Client: The target is an ACT domain protein from Eubacteriales: MFIKQLSVFLENKRGRLVEITELIAQAGIDLRAVSLADTSDFGILRVIVDKPDEAEKVLRAAGHTVALTDVIAVGLKDDPGQFSKAIKVLAENNIQVEYMYAFTGNHQGTAYVIMKLDDLDAGIKALNQSGATILTTDDVYNM

The starting nanobody, numbered sequentially, is: DVQLQASGGGSVQAGGSLRLSCVASQNINSFDFMGWYRQVPGSQRERVALIFPGDTLYAGSVEGRFTISRDNAKNSIYLQMNNLKPEDSAVYYCRAFRQGDYWGQGTQVTVSS

Here is the predicted structure of the unmutated complex.
Amino acid sequence: MFIKQLSVFLENKRGRLVEITELIAQAGIDLRAVSLADTSDFGILRVIVDKPDEAEKVLRAAGHTVALTDVIAVGLKDDPGQFSKAIKVLAENNIQVEYMYAFTGNHQGTAYVIMKLDDLDAGIKALNQSGATILTTDDVYNM
Amino acid sequence: DVQLQASGGGSVQAGGSLRLSCVASQNINSFDFMGWYRQVPGSQRERVALIFPGDTLYAGSVEGRFTISRDNAKNSIYLQMNNLKPEDSAVYYCRAFRQGDYWGQGTQVTVSS
């Protein structure tokens, strides 16, 4: 159920985003989600792709520092209150959402959100019991 | 809440070695990165080394002399400091990042010539 996020270190952000996105595109790898986190002294580009191991290889070969991080993809029906319900379930089970970001595109009335939780296994269990959909790796990598 | 406890500082002669340890109160796999920074009085903290899942980065001034490592079972990172120089003298701080910074209280390293 865990999917792999690429976390790419960005010391100088000018031009680096273009280079990274072009390398991914030239390798025939599809972006599913992207987010930029900014620290006090460097940036972290977070990406979900359909071929995470291949993307890691390509970016490392070009000299980028890359890490793979376990996250989950949560499907929420596009109804009012569904997002807050999911967050409430996690909070009631003492699970911290460390960060989240949206999937690119729209998927037929369902919003997909990438979540990094402090306890992924407990978070999956709690969200499944509440009726939220958690995407499989096949769902994410083969869409 | 995350707590970081740094230890292993001390006094050593130039050319010597020290190993710093930082123990986190939570699973270190939950952080985007951890690292070591250092500060001399009157200066800003400077980045010494970072560790990501599967990669490391070093400041040029310590490259080849310092090695950062992690032990997930002990929720710890380490900084092996070899061939120490007087200019390495500073308070060394452990850092962890997850949507915000967590810092340890620091450990003093003093290198005498």
């Amino acid at each position: 159920m865990f999917i792999k996020q690429l976390s790419v270190f960005l010391e100088n952000k000018r031009g680096r985003l273009v280079e990274i996105t072009e390398l991914i595109a030239q390798a025939g790898i599809d972006l599913r989600a992207v987010s930029l986190a900014d620290t006090s002294d460097f940036g972290i580009l977070r990406v979900i792709v359909d071929k995470p191991d291949e993307a890691e290889k390509v970016l490392r070969a070009a000299g980028h520092t890359v890490a793979l991080t376990d996250v989950i993809a949560v499907g929420l029906k596009d109804d009012p209150g569904q997002f807050s319900k999911a967050i409430k379930v996690l909070a009631e089970n003492n699970i911290q959402v460390e960060y989240m970001y949206a999937f690119t595109g729209n998927h037929q009335g369902t919003a997909y959100v990438i979540m990094k939780l402090d306890d992924l296994d407990a978070g999956i269990k709690a969200l499944n019991q509440s009726g939220a959909t958690i995407l499989t790796t096949d769902d994410v990598y083969n869409m | 809440d995350v707590q970081l406890q740094a230890s292993g500082g001390g006094s050593v002669q130039a050319g010597g070695s020290l190993r710093l340890s930082c123990v986190a109160s939570q699973n270190i796999n939950s952080f985007d990165f951890m690292g070591w920074y250092r500060q001399v009085p009157g200066s800003q903290r400077e980045r010494v080394a970072l560790i990501f899942p599967g990669d490391t980065l070093y400041a040029g001034s310590v490259e080849g002399r310092f090695t950062i490592s992690r032990d997930n079972a002990k929720n710890s990172i380490y900084l092996q400091m070899n061939n120490l120089k007087p200019e390495d003298s500073a308070v060394y701080y452990c850092r962890a990042f997850r949507q915000g910074d967590y810092w340890g209280q620091g450990t003093q390293v003093t290198v005498s010539s």

Consultant: All structures and outcomes here are computed, with no experimental confirmation.

Client: What about Phe33→Tyr with Phe52→Leu in the binder?

Consultant: Phe33 in CDR1 rests on target Thr39, Phe42 and Ile44, and Phe52 in CDR2 on target Phe9 and Thr65. The pair ranks worse, so the start remains the baseline. No reliable pose emerges to explain why.

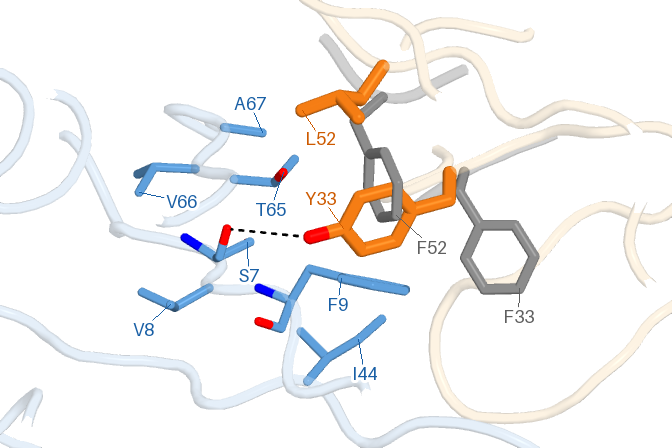
Phe33→Tyr and Phe52→Leu near target Phe9, Ile44 and Thr65, with old side chains gray, new ones orange and target residues blue. These views use one predicted model apiece and draw its polar contacts as dashes; the text counts only contacts that most of the models share.

Client: And Asp32→Arg with Pro53→Asn?

Consultant: Asp32 touches target Ile44 and forms a salt bridge with Arg46; Pro53 meets target Ala67. This trial is predicted to impair binding. The pose is uncertain, though repulsion between the arginines is plausible.

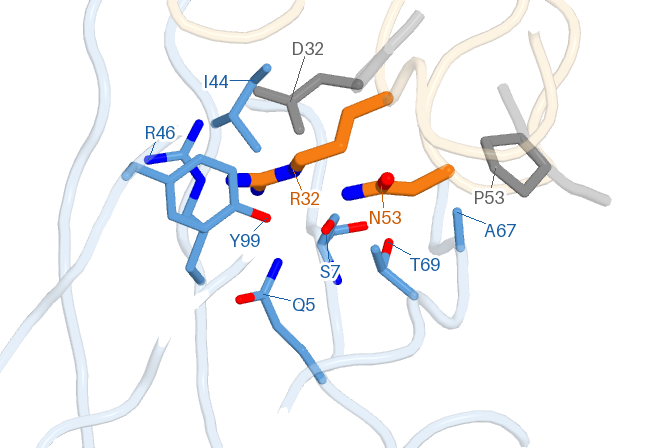
Asp32→Arg and Pro53→Asn, overlaid on the earlier pose, near target Arg46 and Ala67.

Client: How do Ile28→Val and Gln99→Ser fare?

Consultant: Ile28 has no lasting contact, while binder Gln99 touches target Glu98 and Tyr99, hydrogen-bonding to the former's backbone. The ranking is about level, and neither swap is kept. Serine preserves that bond without the tyrosine contact, which may be dispensable.

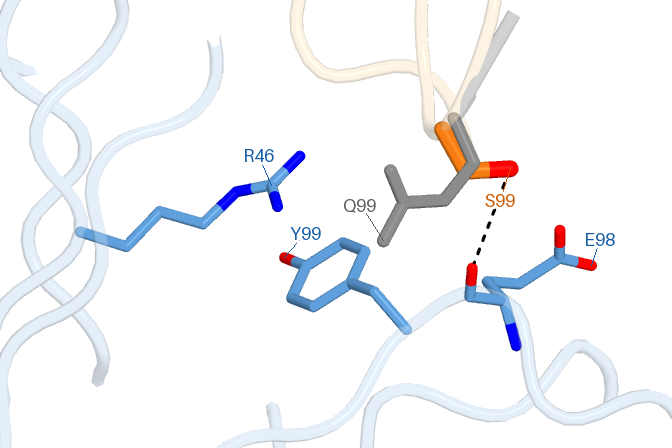
Gln99→Ser beside target Glu98 and Tyr99.

Client: What of Asp32→Ser with Gly54→His?

Consultant: Asp32 pairs with target Arg46, and Gly54's backbone hydrogen-bonds to target Arg60. The variant ranks worse. Serine offers a hydrogen bond in place of the salt bridge, and histidine only grazes Arg60; either loss could matter.

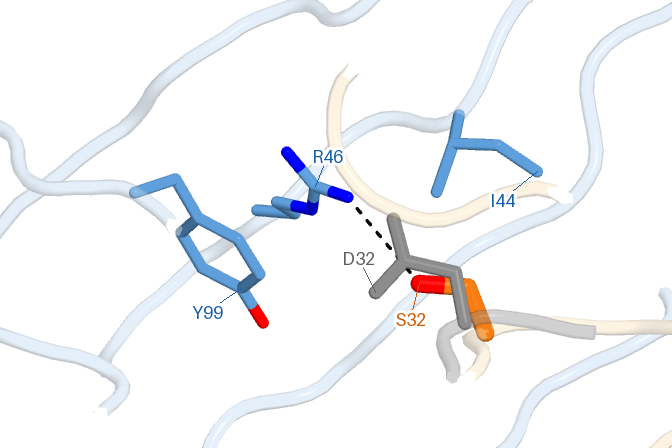
Asp32→Ser beside target Ile44 and Arg46.

Client: And Pro53→Leu with Arg98→Thr?

Consultant: Pro53 sits on target Ala67, and Arg98 in CDR3 forms a salt bridge with target Glu98. Together the swaps are predicted to improve binding, and both enter the baseline. Leucine keeps the Ala67 contact, threonine only brushes the target, and binder Phe52 gains target Ser7, Val8 and Ile44. Better packing on these strands may outweigh the lost bridge.

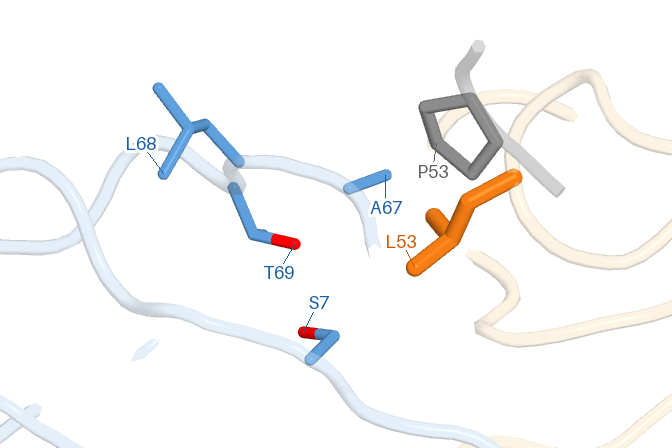
Pro53→Leu near target Ser7 and Ala67.

Client: What do Ser30→Leu and Phe97→Arg do?

Consultant: Ser30 skims target Glu98 and Lys116; Phe97 in CDR3 lies against target Thr39 and Ile44. This ranks far worse. Leucine reaches target Asp118, while arginine meets Thr39 and Phe42 but leaves Ile44. A charge probably suits this largely nonpolar patch poorly, though neither swap is isolated.

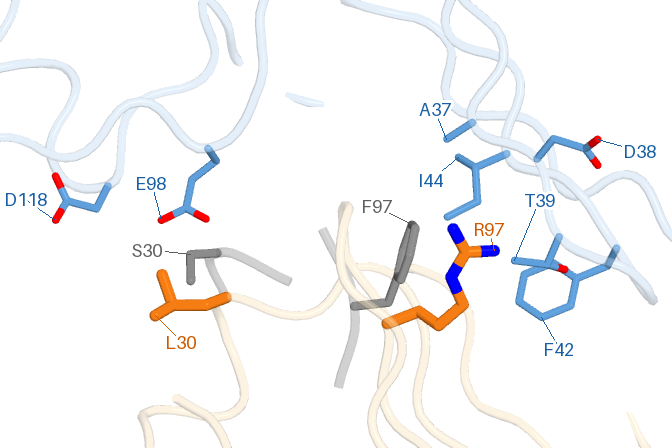
Phe97→Arg and Ser30→Leu with target Thr39, Phe42, Ile44 and Asp118.

Client: How about Asp32→Glu with Phe52→Val?

Consultant: Asp32 contacts target Ile44 and Arg46, and Phe52 spans target Ser7, Val8, Phe9, Ile44 and Thr65. The result ranks better and becomes the baseline. Glutamate retains aspartate's contacts, and valine keeps only Phe9. Binder Leu53 gains target Ser7 and binder Phe33 shifts onto Phe9, so the smaller residue may let its neighbors settle.

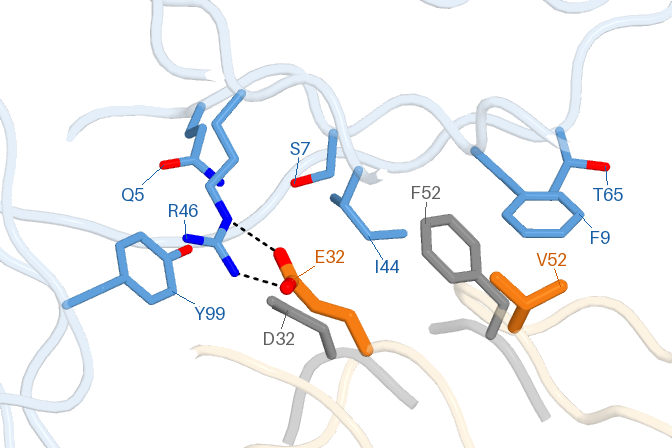
Phe52→Val and Asp32→Glu near target Phe9, Ile44 and Arg46.

Client: And Val52→Phe with Leu53→Pro?

Consultant: Val52 touches target Phe9, while Leu53 covers target Ser7, Val8, Phe9, Thr65 and Ala67. Restoring the original pair is predicted to impair binding. Phenylalanine adds Thr65, but proline reaches only Ala67, suggesting that leucine's broad coverage matters.

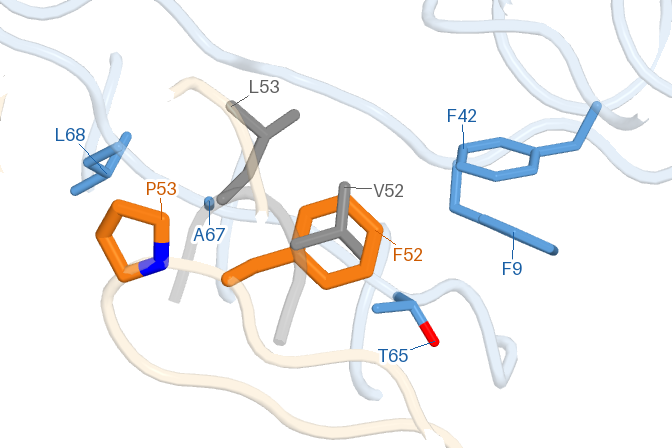
Leu53→Pro and Val52→Phe near target Phe9, Thr65 and Ala67, with the old binder overlaid on the new pose.

Client: What happens with Arg95→Phe and Asp101→Ser?

Consultant: In CDR3, Arg95 forms a salt bridge with target Asp41 and leans on Phe42; Asp101 grazes target Thr39. The trial ranks far worse. Without a dependable pose, blaming the lost charge pair is only an inference.

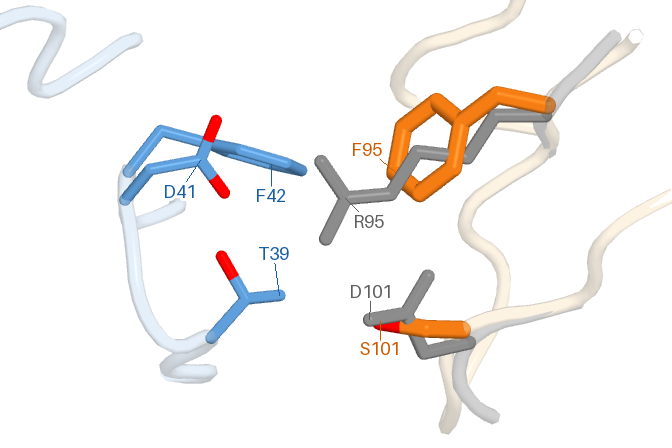
Arg95→Phe and Asp101→Ser, overlaid on the earlier pose, near target Thr39, Asp41 and Phe42.

Client: And Leu57→Val with Arg95→Lys?

Consultant: Leu57 in CDR2 meets target Phe9, and Arg95 engages target Asp41 and Phe42. These swaps are predicted to impair binding greatly. Lysine keeps the salt bridge but loses Phe42, and valine falls short of Phe9. Preserving charge apparently isn't enough when packing is lost.

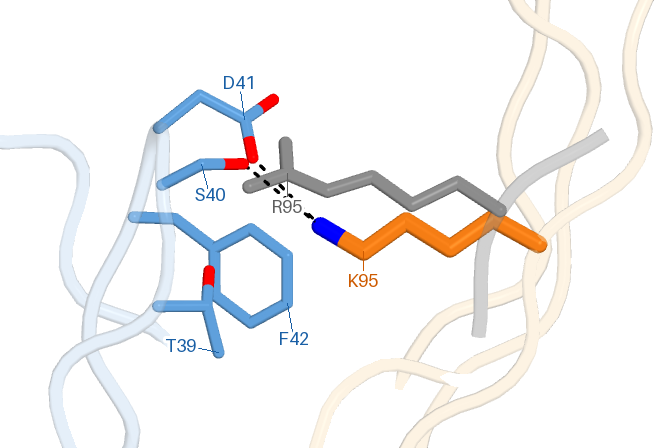
Arg95→Lys beside target Asp41 and Phe42.

Client: What about Asp55→Gly with Phe97→Val?

Consultant: Asp55 rests on target Thr65, and Phe97 covers target Ala37, Thr39, Phe42 and Ile44. The design ranks far worse. Glycine makes no stable contact and valine gives up Ala37 and Ile44, so thinner packing at either site may be responsible.

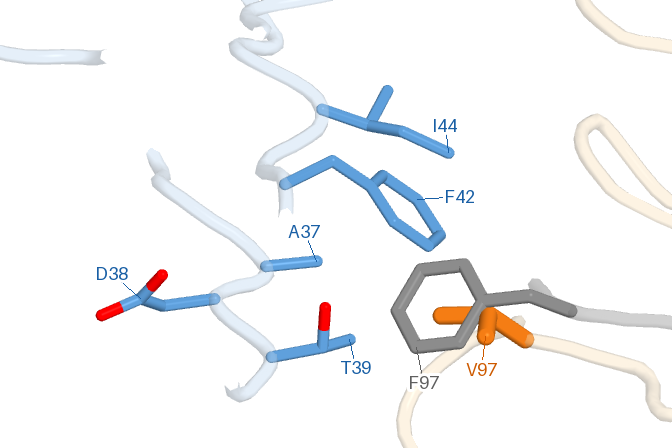
Phe97→Val near target Ala37, Thr39, Phe42 and Ile44.

Client: How do Glu32→Phe and Leu50→Phe compare?

Consultant: Glu32 touches target Ile44 and pairs with Arg46, while Leu50 hardly reaches target Phe9. The variant ranks worse than the baseline. Phe32 lies against target Ile44, Arg46 and Tyr99, and Phe50 against target Phe9, but this packing seemingly cannot replace the salt bridge.

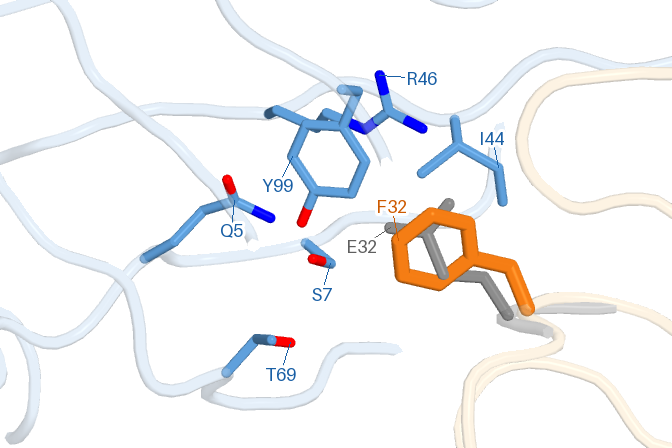
Glu32→Phe beside target Ile44, Arg46 and Tyr99.

Client: And Val52→Ala with Leu53→Lys?

Consultant: Both old residues touch target Phe9, with Leu53 extending across the surrounding surface. The change is predicted to impair binding. The pose shifts, alanine moves to target Ala67, and lysine makes only glancing contacts. Losing nonpolar bulk probably unseats the loop.

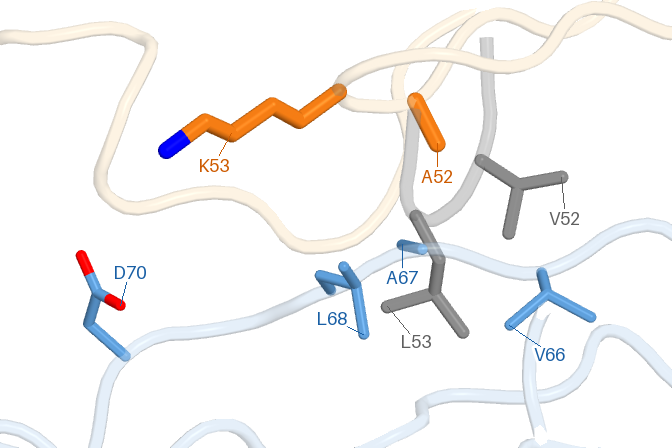
Leu53→Lys and Val52→Ala near target Val66, Ala67 and Asp70, with the old binder overlaid on the new pose.

Client: What of Leu53→Phe with Asp55→Ser?

Consultant: Leu53 stretches from target Phe9 to Ala67, and Asp55 meets target Thr65. Predicted binding is essentially unchanged, so the baseline stays. Phenylalanine adds target Ile44 and Val66, while serine nearly loses Thr65. Both swaps may be neutral, or they may cancel.

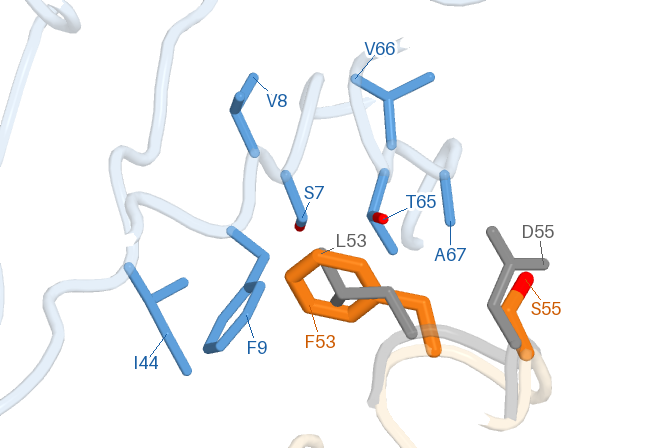
Leu53→Phe and Asp55→Ser near target Phe9, Ile44, Thr65 and Val66.

Client: And Glu32→Asp with Leu57→Lys?

Consultant: Glu32 contacts target Ile44 and Arg46; Leu57 touches target Phe9. This pair ranks better and is carried forward. Aspartate keeps the same contacts, while lysine retains Phe9 and hydrogen-bonds to target Thr65. Its long stem and polar tip may suit that mixed surface, although binder Thr98 also gains a hydrogen bond to Arg46.

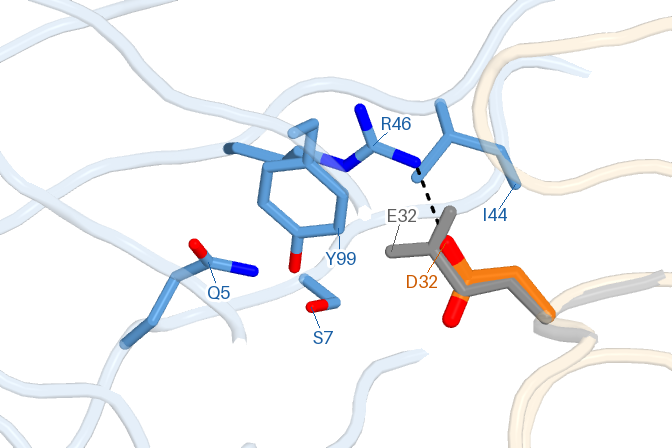
Glu32→Asp beside target Ile44 and Arg46.

Client: How about Leu53→Ala with Thr98→Gln?

Consultant: Leu53 covers target Ser7, Val8, Phe9, Thr65 and Ala67, and binder Thr98 hydrogen-bonds to target Arg46 through backbone and side chain. The trial is predicted to impair binding severely. Alanine reaches only target Thr65 and Val66. Glutamine meets target Glu98 and Tyr99 but lacks the side-chain bond to Arg46. Both losses could contribute.

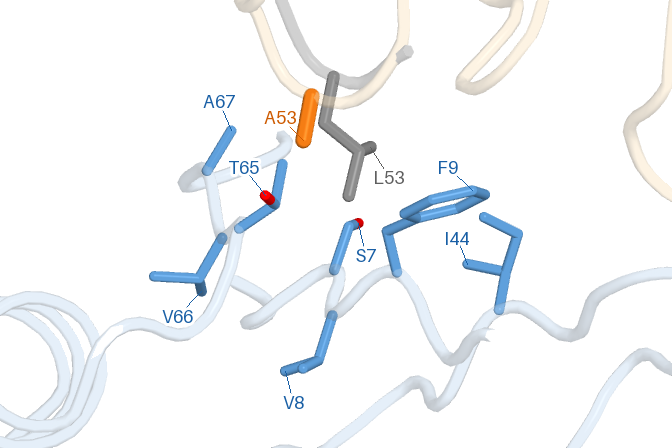
Leu53→Ala near target Ser7, Phe9, Thr65 and Val66.

Client: What do Ser30→Asn and Arg95→Ala do?

Consultant: Ser30 brushes target Glu98, and Arg95 holds target Asp41 and Phe42. The combination ranks worse. Asparagine hydrogen-bonds to the backbone of target Asp118, but alanine has no lasting contact, and binder Asp32 loses target Arg46. The missing salt bridges likely outweigh the gain.

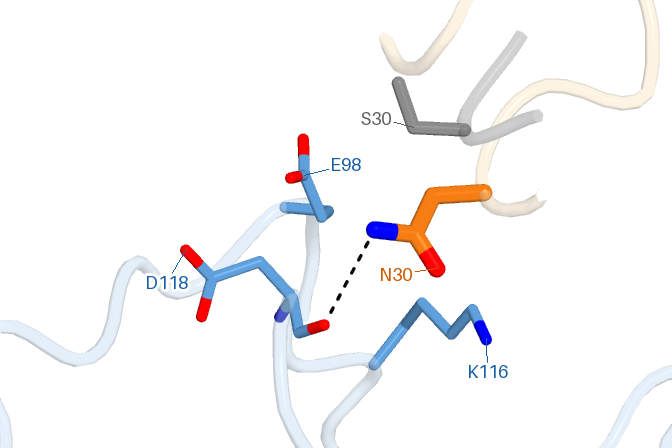
Ser30→Asn near target Glu98, Lys116 and Asp118.

Client: And Lys57→Leu with Thr98→Arg?

Consultant: Lys57 contacts target Phe9 and Thr65, and binder Thr98 bonds to target Arg46. Reverting both is predicted to impair binding. Leucine loses Thr65, while arginine regains the salt bridge with target Glu98 but keeps only the backbone bond to Arg46. That bridge seems not to repay the lost hydrogen bonds.

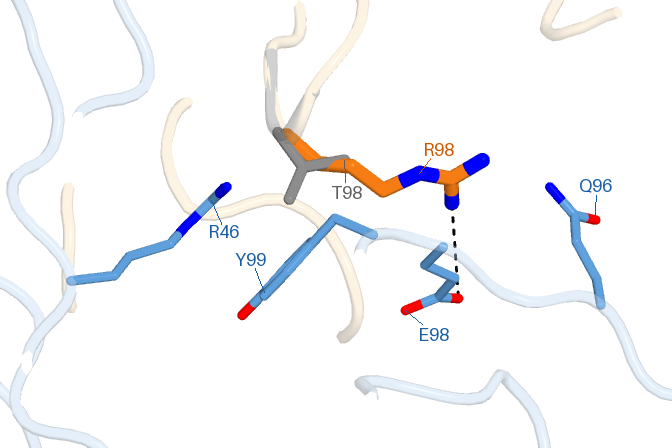
Thr98→Arg near target Arg46 and Glu98.

Client: Which design is best overall?

Consultant: The one carrying Phe52→Val, Pro53→Leu, Leu57→Lys and Arg98→Thr, which ranks far better than the start and has a confidently predicted interface: DVQLQASGGGSVQAGGSLRLSCVASQNINSFDFMGWYRQVPGSQRERVALIVLGDTKYAGSVEGRFTISRDNAKNSIYLQMNNLKPEDSAVYYCRAFTQGDYWGQGTQVTVSS

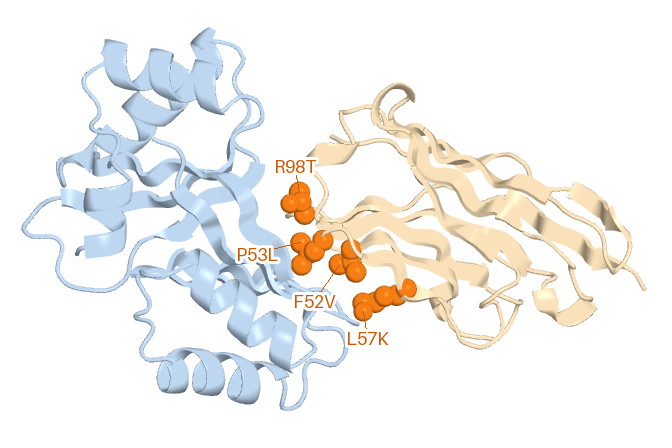
The final complex, with the target pale blue, the binder pale orange and side chains that differ from the start as orange spheres.

Client: What does this target want from a binder?

Consultant: The predictions favor nonpolar packing flanked by matched charges, though paired swaps leave individual contributions uncertain. Binder position 32 suits aspartate or glutamate, facing target Arg46. Position 95 suits arginine, which reaches both target Asp41 and Phe42. Binder framework residues Tyr37 and Arg47, never varied, also engage Asp41.

For packing, they favor binder Phe97 over target Ala37, Thr39, Phe42 and Ile44, and a compact valine at 52 beside leucine, or perhaps phenylalanine, at 53 around target Phe9. Binder Lys57 and Thr98 add hydrogen bonds to target Thr65 and Arg46. They disfavor removing the acid at 32, replacing Arg95 even with lysine, and putting small or positively charged side chains at 53 or 97.